# Shaping a minibinder against an Aha1-like domain

Our target is the Activator of Hsp90 ATPase homologue 1/2-like C-terminal domain-containing protein.

Target sequence: MKSIQQKYIINAPLAKVWQALVDPSLIEDWGGGPAKMGDQAGFEFELWGGDIYGKNIEVVPQSKLVQEWTAGEWNQPSKVTLTLSGKGNKTTVELLHEDVPDGETLEFEDGWKTNYLGPLKEYAENFL

Starting binder: NRRKLIRQIGFILRRIAQLIRLLARHAGSMSPEQIETLIRMIRRFMRMVERLMEELEEELERNQ

Here is the predicted structure of the unmutated complex.
């Protein structure tokens, strides 16, 4: 099991970046859909039509999102922590993704950049 | 403003391409409901591109 750590500086307001993480219509707009998502602890979510699924564990609005993430037939969920901070038109998003299966780490490292937080950043900066 | 519109159009076109690739890769195993969902998402993005193209055209006319 391995962990992934990434940091993004997004030129968009904190509240807007937060909505892009938890609002399923915005998730579909930046490329995470088809999506089911909510902003409550315990919410069972899906991304990319269920290719990734899991559960919200901790939700602190505009500050912290902790989720269990499962892909395919993993024996146990991984853990994603997204921490947000910022002021004005600049938001910092810090990613910690723990318990990633060793054979999956490079794919998920790249996937966060190309399929999730990268597109989310581009979307927020050009549409929000 | 013109540069932003071009970036927005490019972004949405990449989203459409992503969904078309997903449909092409999995069409044989998808339920009719799953296919309908993907088609609906693609059509929504196509409408967004059309709106952005109209806005770009208006912007270019204003700067002649």
């Amino acid at each position: 099991m391995k962990s992934i750590q990434q940091k993004y500086i997004i030129n968009a307001p904190l509240a807007k970046v937060w909505q892009a993480l938890v609002d399923p219509s915005l998730i579909e707009d930046w490329g995470g859909g088809p999506a089911k998502m909510g902003d409550q602890a315990g919410f069972e979510f899906e991304l990319w039509g269920g290719d990734i699924y899991g559960k919200n564990i901790e939700v602190v609005p505009q500050s912290k999102l902790v989720q269990e993430w499962t892909a395919g037939e993993w024996n146990q969920p991984s853990k994603v922590t997204l921490t947000l901070s910022g002021k004005g038109n600049k938001t910092t998003v810090e990613l910690l993704h723990e318990d990633v299966p060793d054979g999956e780490t490079l794919e998920f490292e790249d996937g966060w950049k190309t399929n999730y937080l990268g597109p989310l950043k581009e979307y927020a900066e050009n549409f929000l | 403003n013109r540069r932003k519109l071009i970036r927005q159009i490019g972004f949405i076109l990449r989203r459409i391409a992503q969904l078309i690739r997903l449909l092409a890769r999995h069409a044989g195993s998808m339920s009719p409901e799953q296919i309908e969902t993907l088609i609906r998402m693609i059509r929504r993005f196509m409408r967004m591109v059309e709106r952005l193209m109209e806005e770009l055209e208006e912007e270019l006319e204003r700067n002649q």

Every structure and binding outcome here is computed, and none is measured.

## The ends of the helices and their charges

If we make R14G/R44Q, binding is likely to be far poorer. In the starting design, Arg14 on the binder's first helix forms a salt bridge with the target's Glu122, and Arg44 on the second helix forms one with target Asp29. The variant has no reliable pose. Both positive charges are gone, and glycine tends to loosen a helix, so either mutation could be responsible.

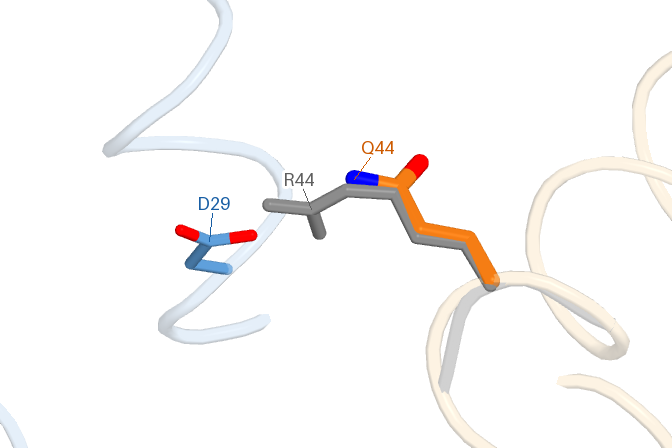
R44Q near Asp29, overlaid on the earlier pose, with the old side chain gray, the new one orange and the target blue. Here and below, any dashes link polar atoms that lie close in one sampled model; the text counts only contacts that most of the models share.

Introduced into the binder, R7N/M53K gives an improved predicted affinity. On the first helix, Arg7 donates a hydrogen bond to target Asn126, which the shorter Asn7 only grazes. Position 53, on the second helix, has no lasting target contact before or after. The contacts don't explain the gain, but we keep both mutations, and this variant becomes the current lead.

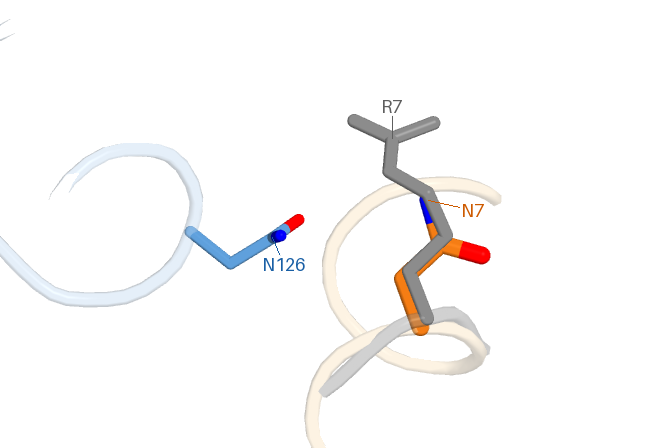
R7N beside the target's Asn126.

## The loop around Pro34 and the aromatic patch

Here is the call for L22H/M41S: predicted binding is down. The binder's Met41 lies against target Glu28, Gly33 and Pro34, while Leu22 brushes Gly33, Pro34 and Asp51. Neither replacement holds a contact. Serine is probably too short and polar to cover this loop, though the histidine may share the blame.

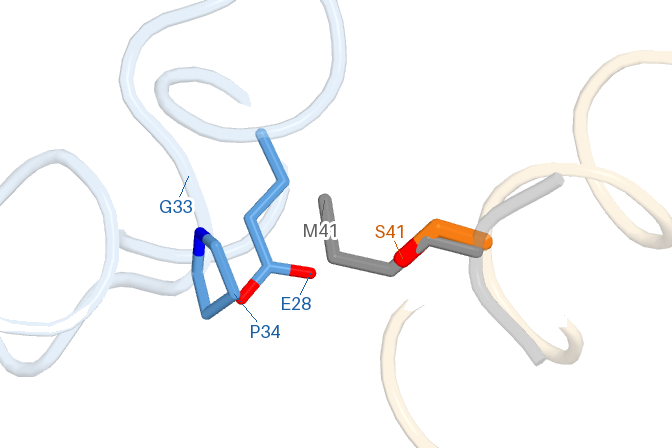
M41S with target Glu28, Gly33 and Pro34.

The predicted affinity of the F11H/R40A/F45A variant comes out far behind the current lead, and no dependable pose emerges. The binder's Phe11 normally nestles among target Trp30, Pro119, Glu122, Tyr123 and Phe127, a largely nonpolar patch that should suit phenylalanine better than polar histidine. Binder Phe45 rests against target Asp29, and Arg40 has no regular partner. Losing the two phenyl rings is the likeliest cause.

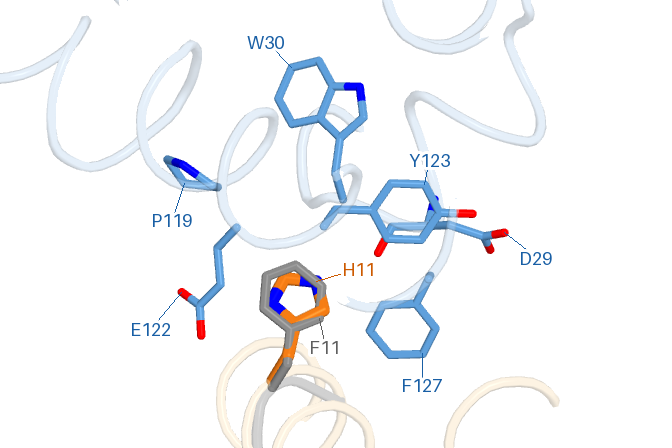
F11H overlaid on the earlier pose, among target residues including Trp30, Tyr123 and Phe127.

If we make F11L/L38Y, binding is likely to be poorer. The binder's Leu11 reaches target Glu122, Asn126 and Phe127, but gives up Trp30, Pro119 and Tyr123. Position 38 lies against target Pro34 as either leucine or tyrosine. Since the visible loss is at position 11, I infer that being hydrophobic is not enough there, and that the flat ring matters.

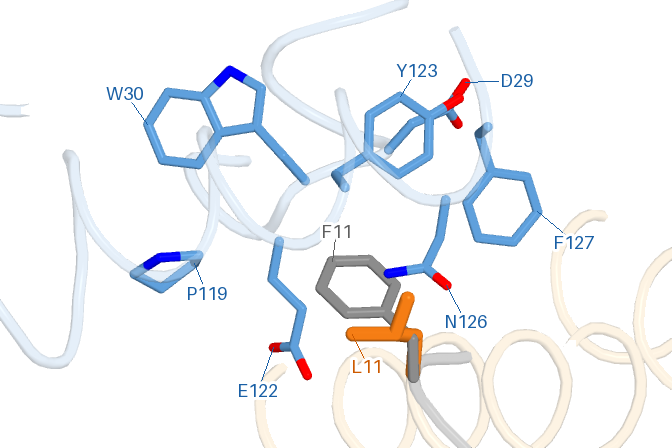
F11L with nearby target residues including Trp30, Glu122, Asn126 and Phe127.

Introduced into the binder, I12V/M41L/R44K improves the predicted affinity. Notice how conservative these mutations are. Val12 keeps the contact with target Phe127, Leu41 keeps Glu28 and Pro34 while letting go of Gly33, and Lys44 preserves the salt bridge to Asp29. None adds a contact that would explain the gain, and we can't single one out. All three go forward in the current lead.

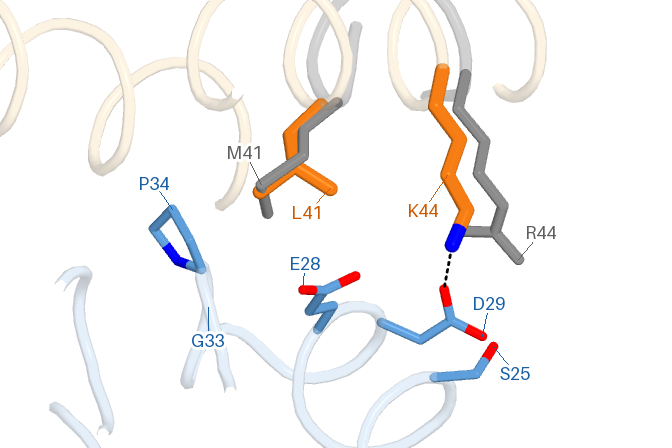
M41L and R44K with target Ser25, Glu28, Asp29, Gly33 and Pro34.

## The edge at Trp48 and Asp51

Here is the call for N7L/L22T/L38V: predicted binding is down. In the current lead, Leu22 leans on target Trp48 and Leu38 on Pro34, and both smaller replacements lose touch. The binder's Arg25 and His26 also part from target Asp51. At the other end, Leu7 only skims target Asn126, as asparagine does, while binder Lys4 settles against it. Trimming two nonpolar side chains together plausibly loosens the hold on the target's loops.

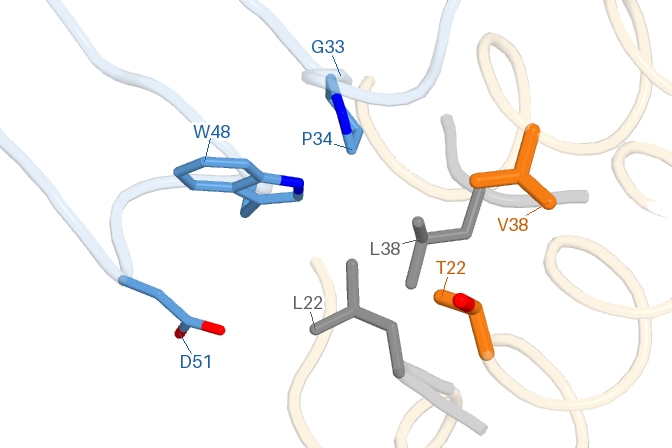
L22T and L38V with target Gly33, Pro34, Trp48 and Asp51.

The predicted affinity of the H26Q/F45Y variant comes out far behind the current lead. The binder's His26 hydrogen-bonds to target Asp51 and lies against it, and Phe45 sits on Asp29. The variant has no trustworthy pose to compare. Tyrosine adds only a hydroxyl, which might be costly in a tight space, but we can't separate that from the loss of histidine.

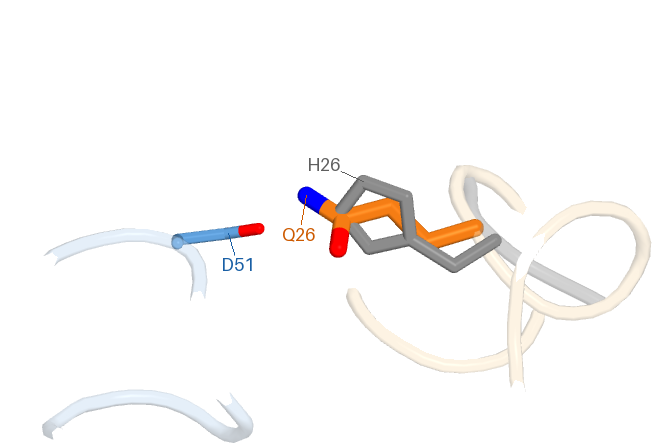
H26Q overlaid on the earlier pose, near target Asp51.

## The surface around Asp29 and Trp30

If we make F11I/F45I, binding is likely to be far poorer. The binder takes up a different pose, with Ile11 away from the target's aromatic patch and Ile45 away from Asp29. Isoleucine is hydrophobic, but it branches close to the backbone and probably cannot reproduce the reach and broad face of these rings.

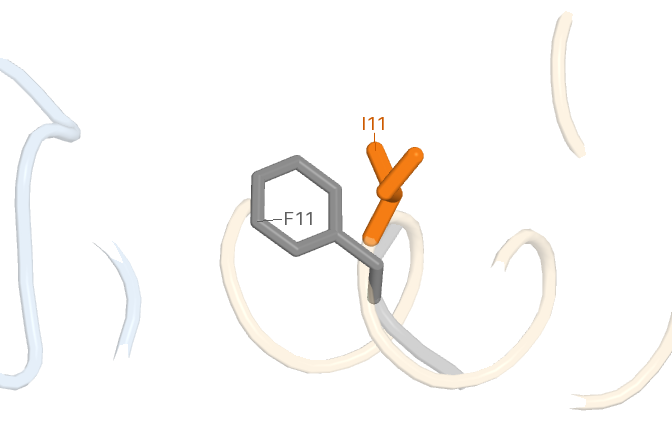
F11I with the old binder overlaid on the new pose, and no target residue near enough to draw.

Introduced into the binder, L41F/F45W severely compromises the predicted affinity. Trp45 still meets target Asp29, but Phe41 keeps only Glu28 and loses Pro34. The effects spread: binder Thr37 leaves Pro34, Leu22 leaves Trp48, and Arg15 slides from Trp30 to Gly31, while Lys4 gains Asn126. My reading is that the added bulk on the second helix stops the binder from seating closely.

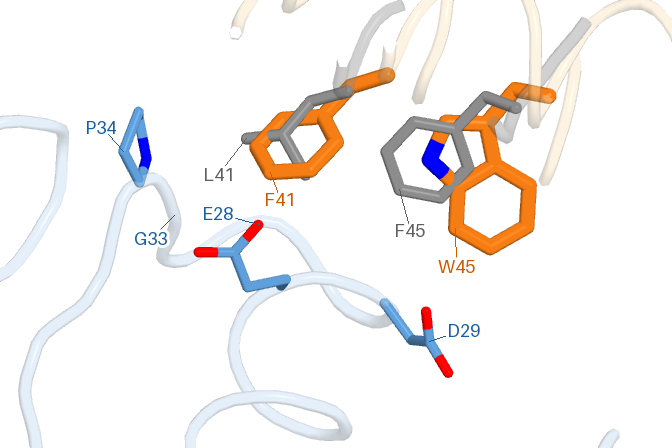
L41F and F45W with target Glu28, Asp29, Gly33 and Pro34.

Here is the call for V12L/K44P: predicted binding is sharply down. The binder's Leu12 still touches target Phe127, and Gln18 picks up Gly31, but Pro44 loses the salt bridge to Asp29. Proline also lacks the backbone hydrogen that a residue in mid-helix needs, which makes it the stronger suspect.

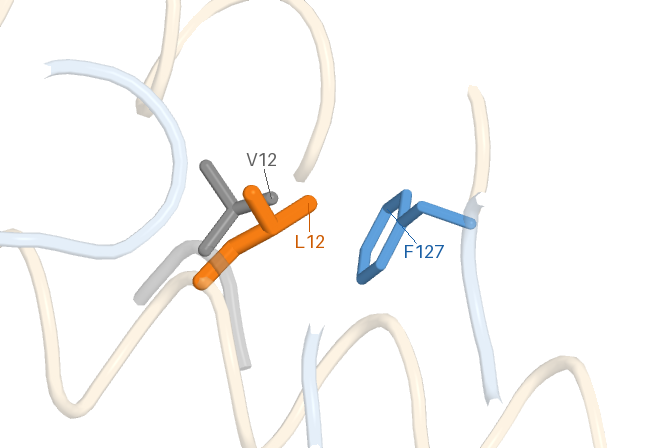
V12L beside target Phe127.

The predicted affinity of the Q8N/R15H variant comes out far behind the current lead. The binder's Gln8 hydrogen-bonds to the backbone of target Asn126 and rests on Phe127. Asn8, one carbon shorter, keeps only Phe127. His15 retains arginine's contact with target Trp30, and adds Gly31 and a hydrogen bond to the Asp29 backbone. So extra contacts need not help, and the lost reach at position 8 may outweigh them.

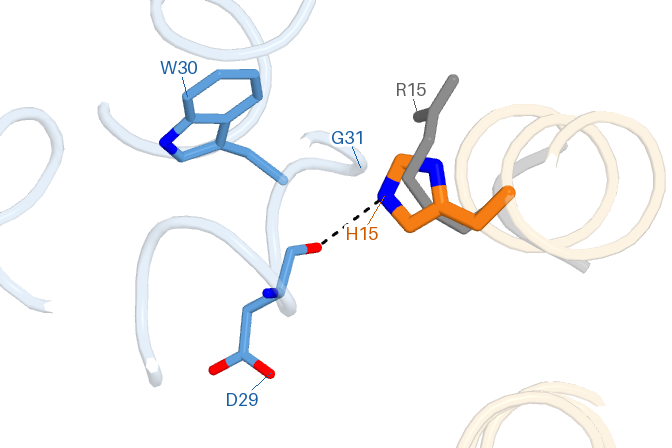
R15H with target Asp29, Trp30 and Gly31.

If we make N7R/L22M/K44E, binding is likely to be far poorer, and no reliable pose is found. Position 7, near target Asn126, returns to its original arginine, and position 22, on Trp48, stays nonpolar. The drastic change is at binder position 44, where a negative charge replaces the positive partner of target Asp29. Repulsion is a natural explanation.

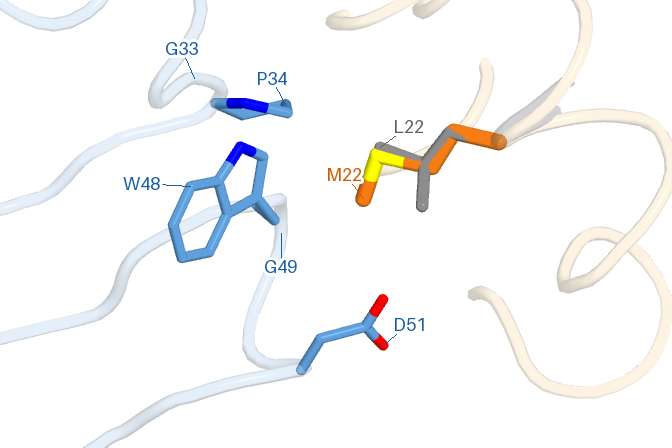
L22M overlaid on the earlier pose, with target Gly33, Pro34, Trp48, Gly49 and Asp51.

Introduced into the binder, Q8L/K44L leaves the predicted affinity badly compromised. Again we have no dependable pose. A leucine side chain can supply neither Gln8's hydrogen bond to the target's Asn126 backbone nor Lys44's charge opposite Asp29. Both helices lose a polar attachment, and added hydrophobic surface apparently does not compensate.

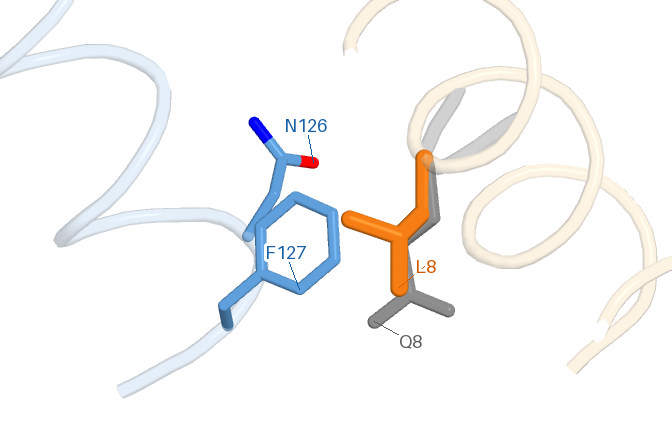
Q8L overlaid on the earlier pose, near target Asn126 and Phe127.

## The rim from Glu28 to Trp48

Here is the call for K4M/L41Y: predicted binding is far down, with no convincing pose. The binder's Lys4 only brushes target Asn126, whereas Leu41 fits against Glu28 and Pro34. I suspect the tyrosine, since this is the second variant with a ring at position 41 to fare badly, though each carries another mutation.

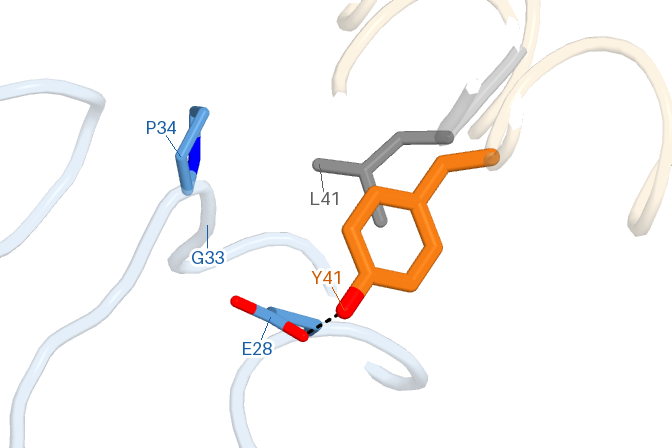
L41Y with target Glu28, Gly33 and Pro34.

The predicted affinity of the L22M/T37Q variant comes out ahead of the current lead. The binder's Met22 keeps the contact with target Trp48, and Gln37 keeps the one with Pro34. These longer, flexible side chains may fit the rings more comfortably, though the contacts alone don't explain the gain. Binder Arg25 and His26 lose their links to Asp51, so those appear dispensable. We carry both mutations forward as the current lead. Methionine's presence here also makes it an unlikely culprit in N7R/L22M/K44E.

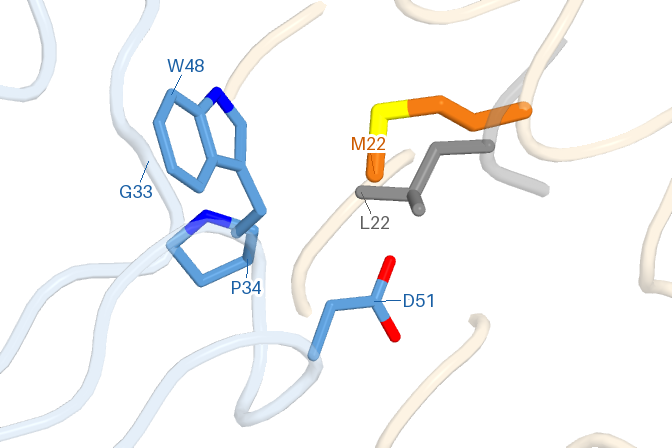
L22M with target Gly33, Pro34, Trp48 and Asp51.

## The aromatic patch and neighboring loops

If we make F11W/F45M, binding is likely to be far poorer. No credible pose emerges. Tryptophan at binder position 11 may be too large for the patch between target Trp30 and Phe127, and methionine at position 45 removes the flat ring lying against Asp29. Either could account for the result.

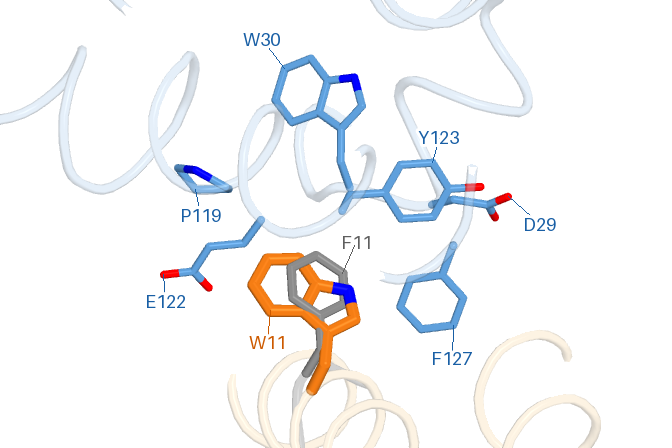
F11W among target residues including Trp30, Tyr123 and Phe127.

Introduced into the binder, Q18N/L38V roughly conserves the predicted affinity. The binder's Gln18 only skims target Gly31 and Trp48, so little is lost when Asn18 falls short of them. Val38 maintains the contact with Pro34 this time, suggesting that valine's poor showing in N7L/L22T/L38V depends on the surrounding residues. We stay with the current lead.

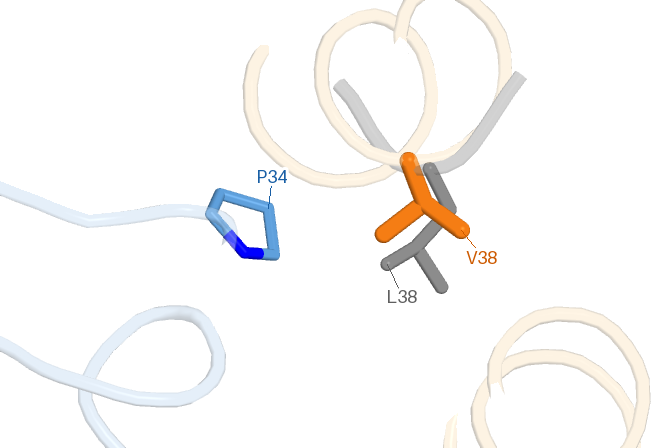
L38V beside target Pro34.

Here is the call for R15Q/H26K: predicted binding is flat. The binder's Arg15 lies against target Trp30, while Gln15 makes only glancing contact with Asp29, Trp30 and Gly31. Lys26 forms a salt bridge with Asp51, where histidine now has no stable partner. A loss and a gain may cancel, or both may be minor. The current lead stands.

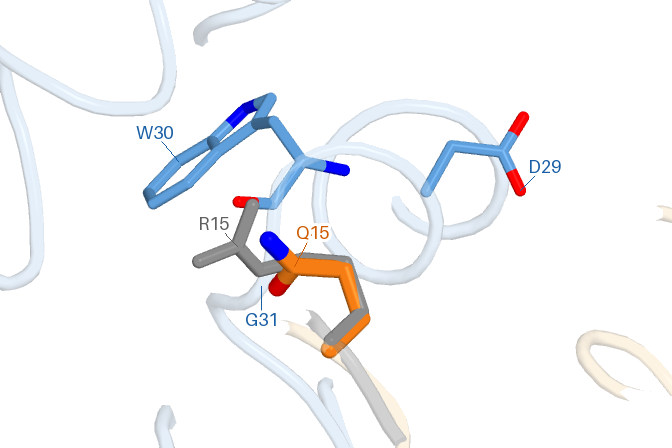
R15Q with target Asp29, Trp30 and Gly31.

## What this target wants from a binder

The best design overall carries R7N/I12V/L22M/T37Q/M41L/R44K/M53K. It has a confidently modelled interface and far better predicted binding than the starting design.

Final binder: NRRKLINQIGFVLRRIAQLIRMLARHAGSMSPEQIEQLIRLIRKFMRMVERLKEELEEELERNQ

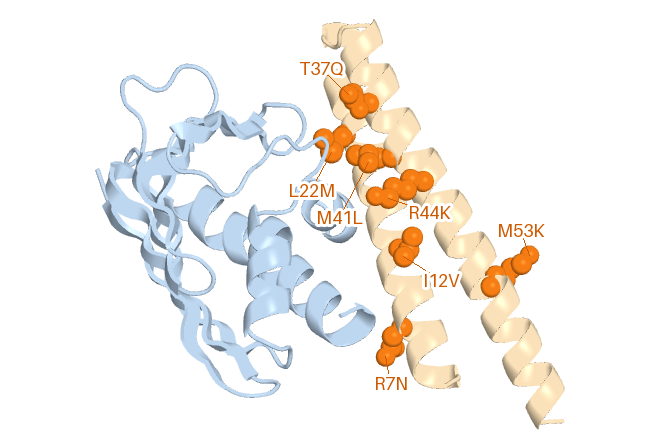
The final complex, with the target pale blue, the binder pale orange and side chains that differ from the start as orange spheres.

Because the mutations come in groups, our lessons rest on recurring patterns. On the binder's first helix, the predictions favor Phe11 in the target patch formed by Trp30, Pro119, Glu122, Tyr123 and Phe127. Around it, they favor Gln8 reaching the Asn126 backbone, a small nonpolar Val12 on Phe127, and Arg14 paired with Glu122. Binder Arg15 lies on Trp30 but appears replaceable, and a long nonpolar residue such as Met22 suits Trp48.

On the second helix, they favor covering target Pro34 with Gln37 and aliphatic residues at positions 38 and 41. Target Asp29 calls for a positive side chain at binder position 44, with Phe45 alongside. In the final model, binder Arg40 also forms a salt bridge with target Glu28.

The predictions argue against replacing either phenylalanine, losing the charge at position 44, changing Gln8, or putting serine or a bulky ring at position 41. Binder position 18 and the contacts with target Asp51 look more forgiving. The designs that come out ahead keep the central rings and salt bridges, and make mostly modest adjustments around them.